# Substitutions in a nanobody designed against a Bradyrhizobium GIY-YIG protein

The target was a GIY-YIG domain-containing protein from Bradyrhizobium, possibly a single domain of it.

Target sequence: MRGEPKAVKAKFGQLIRSPMVQFPNAGERLDVPRLQGVYIIYDPKGRVAHVGRTVRGKRGLHQRLSNHMQGKSSFVAKALDGKGSVLRGRYKYRFIEIKGNRLRAFLEAFAIGQLCPDHIGDGALLSE

Starting nanobody binder, numbered sequentially along the chain: EVQLVESGGGLVQAGGSLRLSCVASGIIVSLHIMAWYRQPPGNERDWVATIHRKRLTYADSVKGRFTVSRDNAKNTLYLQMNSLEPEDTATYYCWDHKNKIWGQGTLVTVSS

Predicted starting complex, target first:
């Protein structure tokens, strides 16, 4: 437990320095790992729109970002009027892979506090 | 095994141009998120540009001066750097985001 704040800060540094990637255009594939991780979504002006993490599931980051593009998320419902296609070719993302559930949760919370995204999901604000 | 080898660094006067190359083996660069980074002396490695498929993104500090391109037949990435400034002095690295592999780096020094 004593090393966790340092590990979270180190992973945050890795996340915000990871490559900025544009969402795929219409008809193009999303090429991200099917592994667990934490991600940042940026709007076309470079502002942080959303920070999220994967929960336990087989398709990880790929499934989570695909859900956003398909309109199947609180972020898209609230921020994009349910139109996930608006992400394509316009929004950008960063991600890193984080295997451990606990570290992912702490990193997401830390990143939300550091970046102050325009959208904050219910889970990040509500402990339920 | 994945290898990335940067080349093309050197000494150049401010206002000049330089083209860096990153030759890859063990991957197909057109299928990966690939990036250029730079590490100024005494500083952290900073993201410079990303190429993924036909989509390009650039750090604000290099927009309009730097251009990333790719030659798929040679499995090579390029970074064309124009209007170089002393602040562009750094070791430049190629990065394969999927495999988490760095190249060895190539030093660029921009003199006044």
């Amino acid at each position: 437990m004593r090393g966790e704040p340092k590990a979270v800060k180190a992973k945050f540094g890795q996340l915000i320095r990871s490559p900025m990637v544009q969402f795929p255009n219409a008809g193009e594939r999303l090429d991200v790992p099917r592994l667990q991780g934490v991600y940042i979504i940026y709007d076309p002006k470079g502002r942080v729109a959303h920070v999220g993490r994967t929960v336990r599931g087989k398709r990880g980051l790929h499934q989570r970002l695909s859900n956003h593009m398909q309109g199947k998320s609180s972020f898209v419902a609230k921020a994009l009027d349910g139109k996930g296609s608006v992400l394509r070719g316009r929004y950008k993302y960063r991600f890193i892979e984080i295997k451990g559930n606990r570290l992912r949760a702490f990193l997401e919370a830390f990143a939300i506090g550091q970046l102050c995204p325009d959208h904050i999901g219910d889970g990040a604000l509500l402990s339920e | 095994e994945v290898q990335l080898v940067e080349s093309g660094g050197g000494l150049v006067q401010a206002g000049g141009s330089l083209r860096l190359s990153c030759v890859a083996s063990g991957i197909i660069v057109s299928l990966h998120i690939m990036a250029w980074y730079r590490q100024p002396p005494g500083n952290e490695r900073d993201w410079v540009a990303t190429i993924h498929r036909k989509r390009l993104t650039y750090a604000d500090s290099v927009k309009g001066r730097f251009t990333v391109s790719r030659d798929n037949a040679k499995n090579t990435l390029y970074l064309q750097m124009n209007s170089l400034e002393p602040e562009d002095t750094a070791t430049y690295y190629c990065w394969d985001h999927k495999n988490k592999i760095w190249g060895q780096g190539t030093l660029v020094t921009v003199s006044s």

All structures and binding effects described here were predicted by computation, not measured in a laboratory.

## Round 1: R55->Q + H97->F

The R55->Q + H97->F variant was predicted to bind far less tightly than the starting sequence, which remained the working design. In the binder's CDR2, R55 had lain along target Q22, F23 and P24 and formed a salt bridge with E28. The shorter, neutral glutamine reached only Q22 and N25. In CDR3, H97 had touched target P19 and F95, whereas phenylalanine kept only F95. Binder I33 and T50 also lost packing, so neither substitution could be blamed alone.

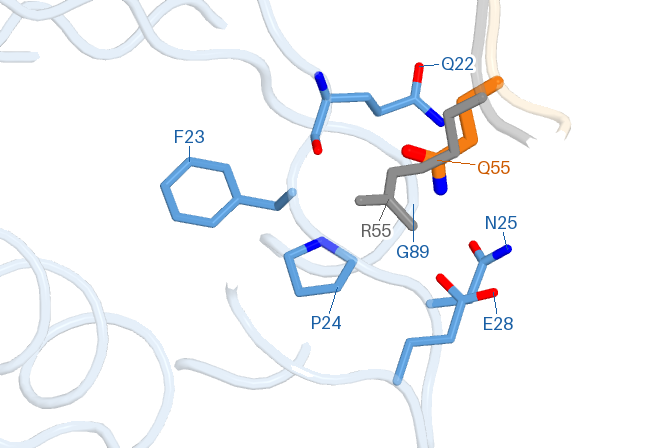
R55->Q, with the old side chain gray, the new one orange, and target residues including Q22, N25 and E28 blue. Only one of the repeated predictions is pictured each time, with dashes for its possible hydrogen bonds; some don't hold up in repeat predictions, and the text doesn't count them.

## Round 2: L56->T

With L56->T, the binder was expected to hold the target about as before. Leucine and threonine both merely grazed target Q22, so this CDR2 side chain probably contributed little. The leucine stayed.

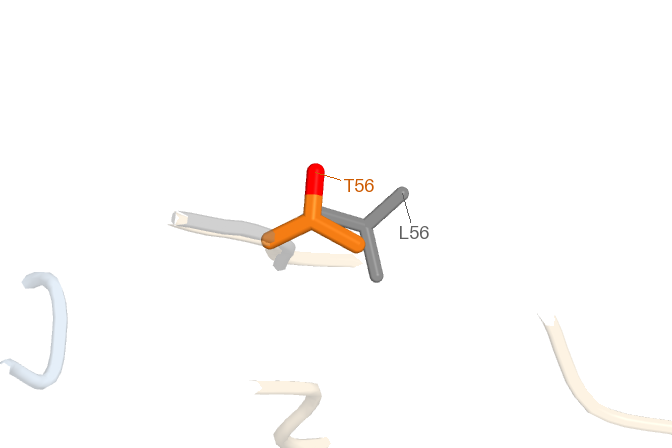
L56->T, with no target residue near enough to be drawn.

## Round 3: T57->Y + H97->D

For T57->Y + H97->D, predicted binding went sharply downward, and the pair was dropped. Binder T57, in CDR2, had sat against target M20 and K92, hydrogen-bonding to the M20 backbone. The variant could not be placed reliably on the target. Tyrosine may have been too large, or aspartate's charge unwelcome beside nonpolar target P19 and F95.

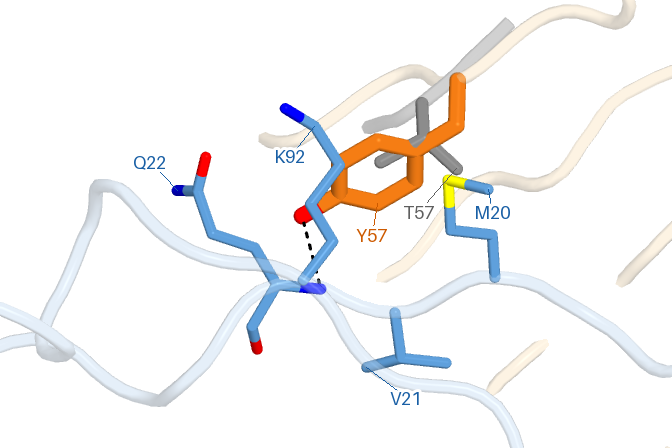
T57->Y beside target M20, V21, Q22 and K92.

## Round 4: R55->S + H97->S

R55->S + H97->S left predicted affinity essentially unaltered and was not kept. Binder S55 contacted only target Q22, with a hydrogen bond, and S97 just brushed target F95. Meanwhile, binder R53 gained contacts with target E28 and the R29 backbone, perhaps compensating. Neither original side chain appeared indispensable.

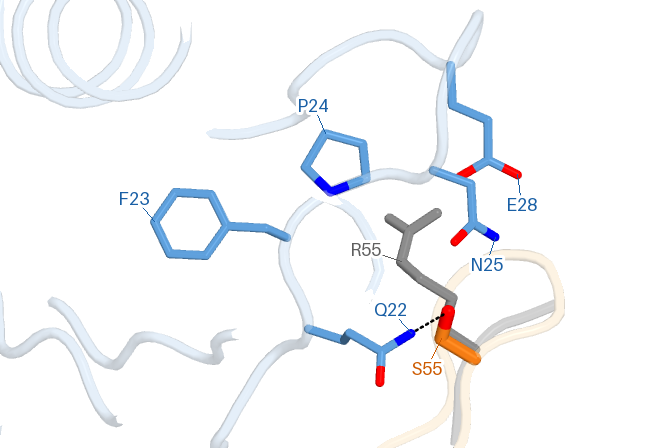
R55->S near target Q22, P24 and E28.

## Round 5: S30->R + I33->L

Following S30->R + I33->L, the modelled complex showed much the same binding, so the working design stood. Both positions lay in CDR1, where neither S30 nor R30 engaged the target steadily. Binder I33 had rested on the hydrophobic patch of target P19, V21 and F95. Leucine, equal in size but differently branched, lost F95, and some CDR2 packing slipped without evident cost.

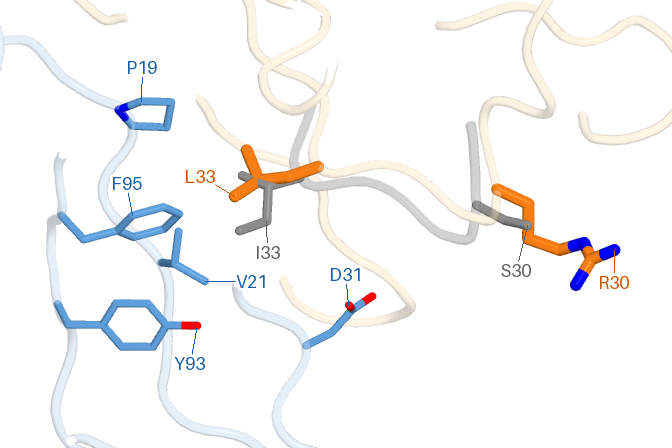
S30->R + I33->L, with target P19, V21 and F95.

## Round 6: T50->Y + H97->L

The T50->Y + H97->L variant was predicted to bind much less tightly and was discarded. Binder T50, in CDR2, had fitted against target P19 and M20 and hydrogen-bonded to the M20 backbone. No dependable binding arrangement emerged. A tyrosine ring plausibly crowded that close fit, although leucine in place of H97, beside target P19 and F95, may also have contributed.

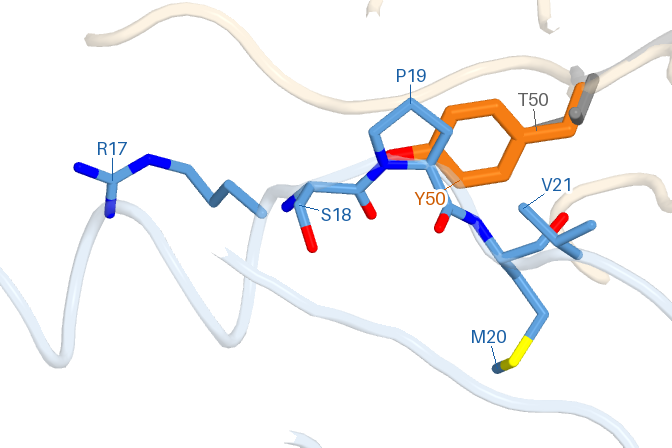
T50->Y, laid onto the earlier design's pose, near target P19, M20 and V21.

## Round 7: T57->V

With T57->V, the binder was expected to bind more avidly, and this became the working design. Valine has nearly threonine's shape, with a methyl replacing the hydroxyl. It gave up the hydrogen bond to the target M20 backbone but kept contact with M20 and K92 and added Q22. Binder framework residue Y37 also reached target P19. The site apparently preferred a compact nonpolar group, perhaps because a buried hydroxyl must shed water, a cost that its hydrogen bond does not always repay.

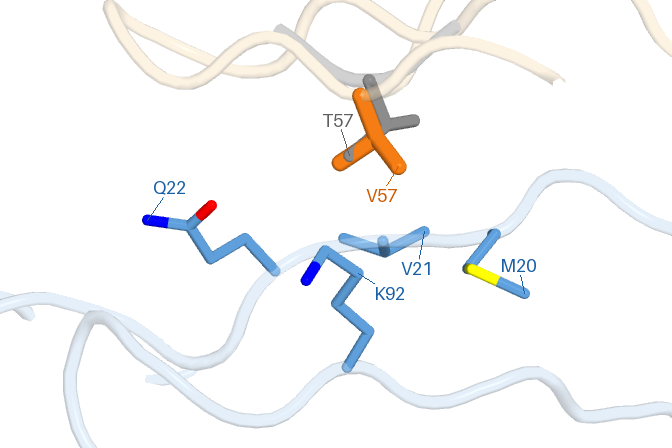
T57->V among target M20, V21, Q22 and K92.

## Round 8: I33->Y + H97->W

The computed effect of I33->Y + H97->W on binding was strongly downward, and neither was retained. Binder I33 had touched target V21 and F95, and H97 had touched P19 and F95. The variant's position on the target was uncertain. Two enlarged side chains may have competed for room on the same patch.

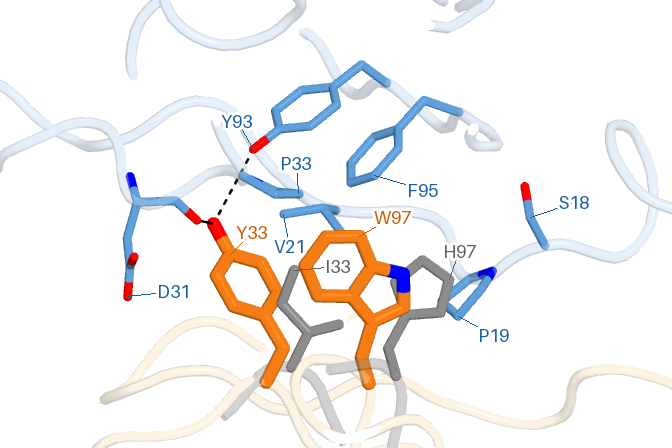
I33->Y + H97->W around target P19, V21 and F95.

## Round 9: H52->S + R55->W

Predicted affinity was severely compromised by H52->S + R55->W, which was set aside. Binder H52, in CDR2, had leaned on target V21 and D31 and hydrogen-bonded to D31. No trustworthy complex was obtained. Serine was probably too short to do both jobs, and tryptophan may have fitted poorly where R55 had run along target Q22 to P24.

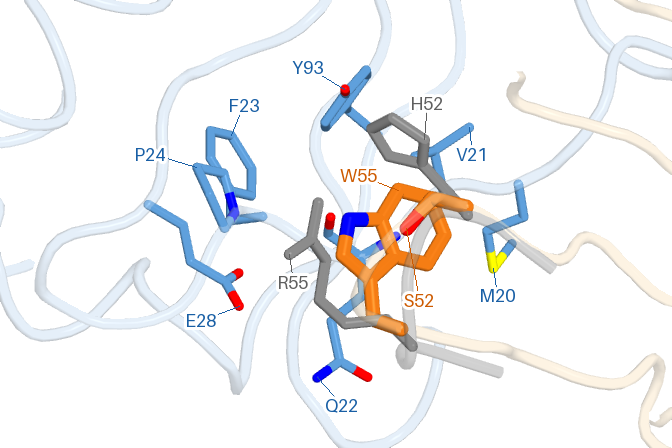
H52->S + R55->W, laid onto the earlier design's pose, near target V21, Q22 and E28.

## Round 10: I33->M + A35->F

Following I33->M + A35->F, modelled binding was greatly impaired, and the working design was unchanged. Binder A35 had met target P19 with just a methyl group, suggesting little space for a phenyl ring. Methionine also replaced the branched isoleucine against target V21 and F95 with a more flexible chain. Without a credible bound structure, the cause stayed unresolved.

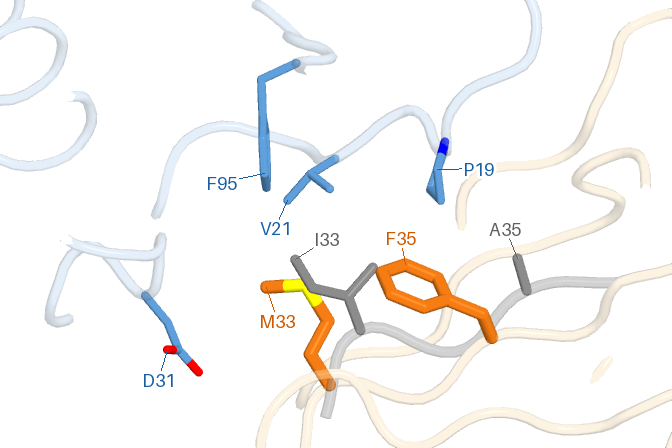
I33->M + A35->F near target P19, V21 and F95.

## Round 11: I33->L + V57->T

The I33->L + V57->T variant was predicted to bind less tightly and was not adopted. Binder L33 traded target F95 for P19, with the same CDR2 packing losses as in round 5. Binder T57 regained its hydrogen bond to the target M20 backbone while touching the same residues as valine. Since leucine had been tolerated before, undoing the valine was the likelier cause.

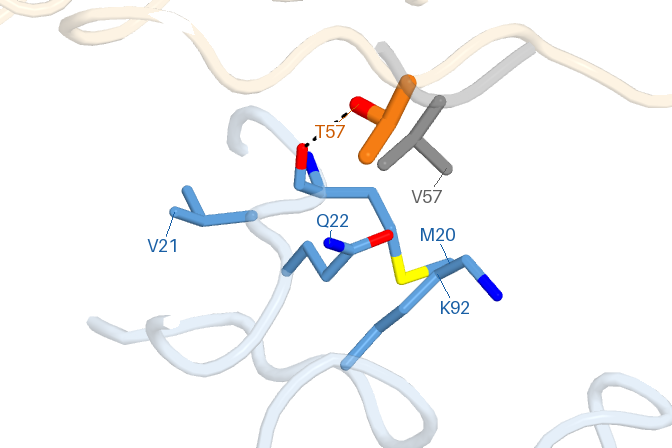
V57->T beside target M20, Q22 and K92.

## Round 12: R55->Q + K100->V

With R55->Q + K100->V, the binder was expected to bind less avidly, so both were left behind. Glutamine again lost the salt bridge to target E28 and hydrogen-bonded to N25. In CDR3, K100 had been in marginal contact with target E97, whereas valine touched target P33. Contacts around target R17 also rearranged: binder Y37 lost its hydrogen bond and E44 its salt bridge, while D46 and W47 made new contacts.

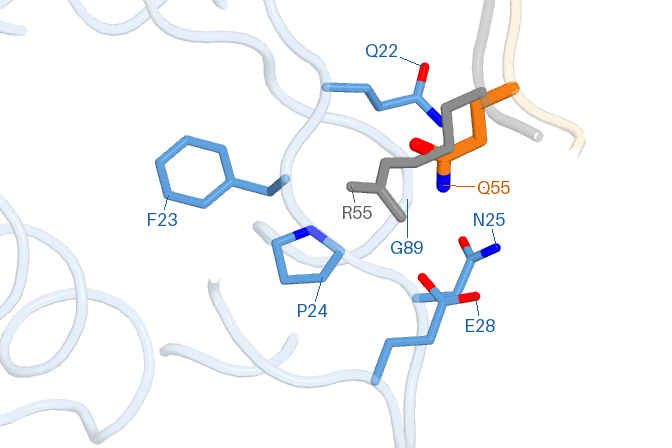
R55->Q near target Q22, N25 and E28.

## Round 13: R55->Q

R55->Q alone moved predicted binding in neither direction and was not carried forward. Hydrogen bonds to target N25 and the F23 backbone may have offset the lost E28 salt bridge. This suggested that the losses in rounds 1 and 12 came from H97->F and K100->V, by themselves or in combination with the glutamine.

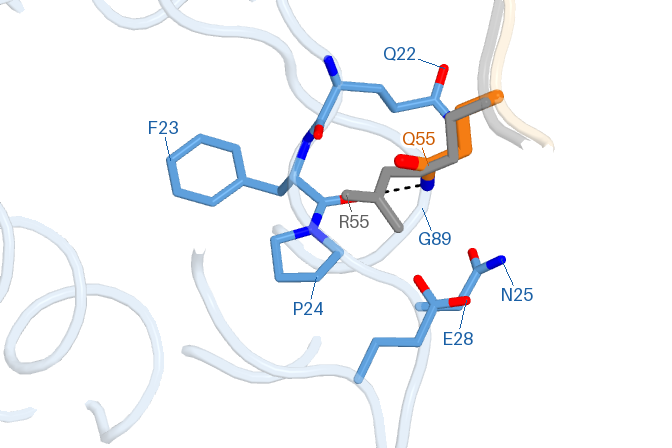
R55->Q alongside target Q22, F23, N25 and E28.

## Round 14: I33->L + W95->T

I33->L + W95->T heavily compromised predicted affinity and was rejected. Binder L33 kept target V21, lost F95 and gained a backbone hydrogen bond to D31. Binder W95, in CDR3, had only skimmed target P19, and threonine made no lasting contact. Around target D31, binder R53 lost a salt bridge and K98 gained one. These changes did not readily explain so large a loss, though the tryptophan may have supported the binder's own surface.

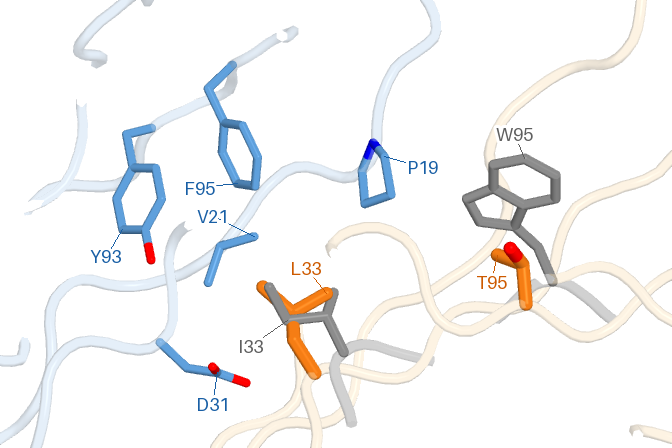
I33->L + W95->T, with target P19, V21, D31 and F95.

## Round 15: T50->V + R53->K

Following T50->V + R53->K, computed binding was badly impaired, and the pair was not kept. Valine lacked the hydroxyl with which binder T50 could hydrogen-bond to the target M20 backbone. Lysine preserved the charge of R53, a CDR2 residue paired with target D31, but not its geometry. No convincing complex resulted. The threonine-to-valine exchange that helped at position 57 may not have suited position 50, although it was not tested alone.

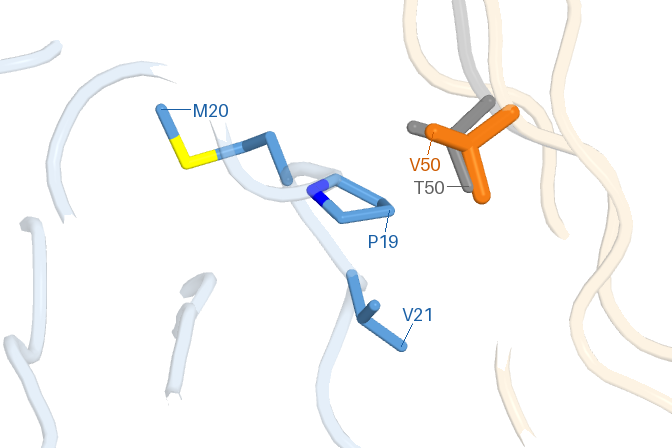
T50->V against target P19, M20 and V21.

## Round 16: R55->N + H97->Q

The R55->N + H97->Q variant was predicted to bind more tightly and became the working design, retaining V57. Binder N55 gave up target F23, P24 and E28 but hydrogen-bonded to Q22 and N25. Binder R53 took over the salt bridge to target E28 and bonded to the R29 backbone. Binder Q97 preserved the contacts with target P19 and F95, perhaps fitting more easily than a ring. The gain belonged to the pair.

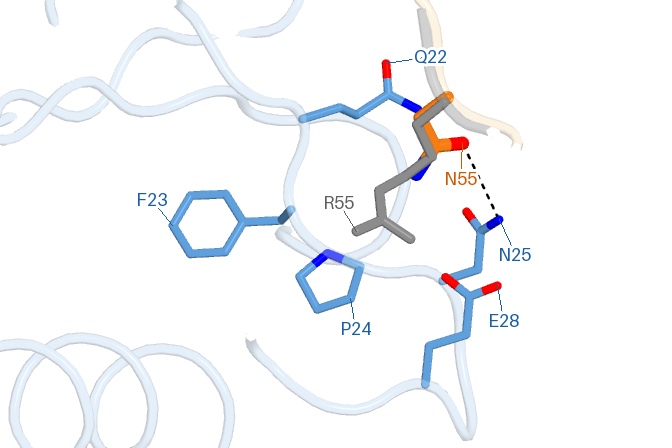
R55->N near target Q22, N25 and E28.

## Round 17: R53->N + N55->G

With R53->N + N55->G, the binder was expected to bind more avidly still, and both joined the working design. Binder R53 had formed salt bridges with target E28 and D31, but had also sat near the like charge of R29. Asparagine gave up the bridges and removed that proximity of charges, keeping the E28 contact and the R29 backbone hydrogen bond. Binder G55 scarcely reached target Q22.

Elsewhere, binder I33 gained packing and a backbone hydrogen bond with target D31, and T50 gained P19, while H52 lost a hydrogen bond to D31. Reduced repulsion or glycine's backbone freedom may have let the loops settle better.

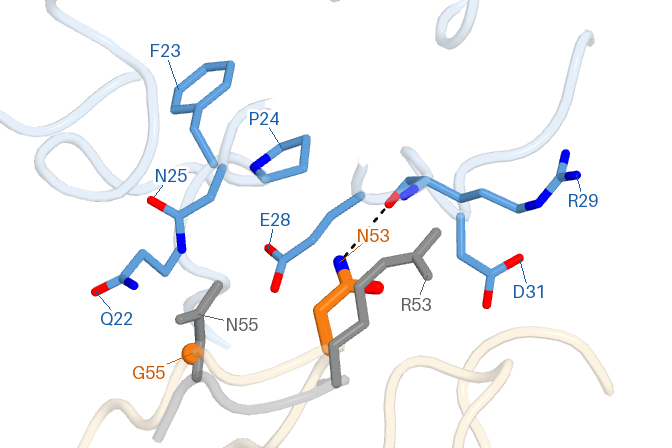
R53->N + N55->G, with target Q22, E28, R29 and D31.

## Round 18: I33->F + L56->Y

Predicted binding fell steeply with I33->F + L56->Y, which was discarded. Binder F33 covered target P19, V21 and F95 but lost the D31 contacts, and Y56 had no consistent partner. Binder Y37 lost its hydrogen bond to the target R17 backbone, and T50 its packing against P19 and M20. The ring at position 33 may have made its own contacts at its neighbours' expense.

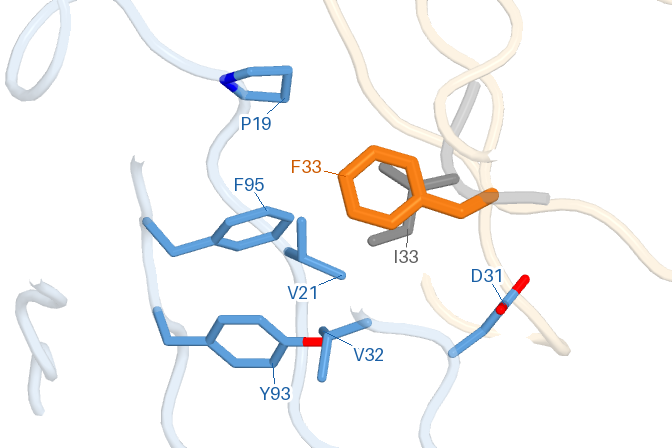
I33->F among target P19, V21, D31 and F95.

## Round 19: I33->M + N53->P

Predicted affinity for I33->M + N53->P was greatly compromised, leaving the working design in place. The variant could not be positioned with any certainty. Proline restricts the backbone and lacks the side-chain amide with which binder N53 could bond to the target R29 backbone. Methionine may also have disturbed the fit of position 33 against target V21 and D31.

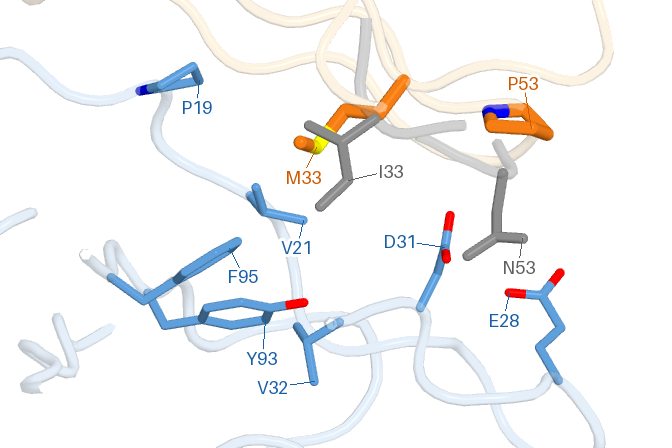
I33->M + N53->P near target V21, E28 and D31.

## The resulting design

The best design was that of round 17, carrying R53->N + R55->G + T57->V + H97->Q relative to the start. It was predicted to bind far better than the starting nanobody, with a confidently modelled interface.

Final sequence: EVQLVESGGGLVQAGGSLRLSCVASGIIVSLHIMAWYRQPPGNERDWVATIHNKGLVYADSVKGRFTVSRDNAKNTLYLQMNSLEPEDTATYYCWDQKNKIWGQGTLVTVSS

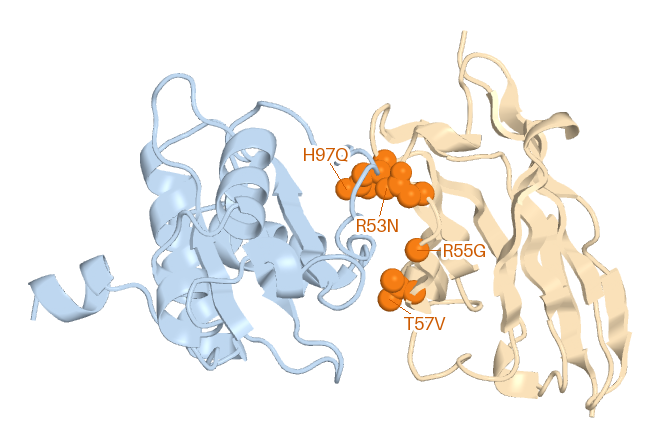
The whole final complex, with the target pale blue, the binder pale orange and side chains differing from the start as orange spheres.

## What the target wants from a binder

The predictions favored a close fit around target P19, M20 and V21, supplied by binder I33, A35, W47, T50, H52 and V57. Position 57 gave the clearest lesson, with compact, nonpolar valine preferred to threonine. Evidence elsewhere came mostly from pairs, which supported keeping a branched aliphatic residue at 33, alanine at 35, threonine at 50 for its backbone hydrogen bond, histidine at 52 and tryptophan at 95.

Toward target Q22, E28 and R29, the predictions favored small neutral residues, with binder N53 and G55 together surpassing designs that made more salt bridges there. Binder Q97 suited target P19 and F95, and serine was tolerated at that position. Other polar contacts in the final model joined binder Y37 and E44 to target R17, binder K98 to target D31, and binder K100 to target E97.

The main thing to avoid was added bulk: every variant that introduced an aromatic residue at binder position 33, 35, 50, 55, 57 or 97 was predicted to bind far worse, though each carried a second substitution.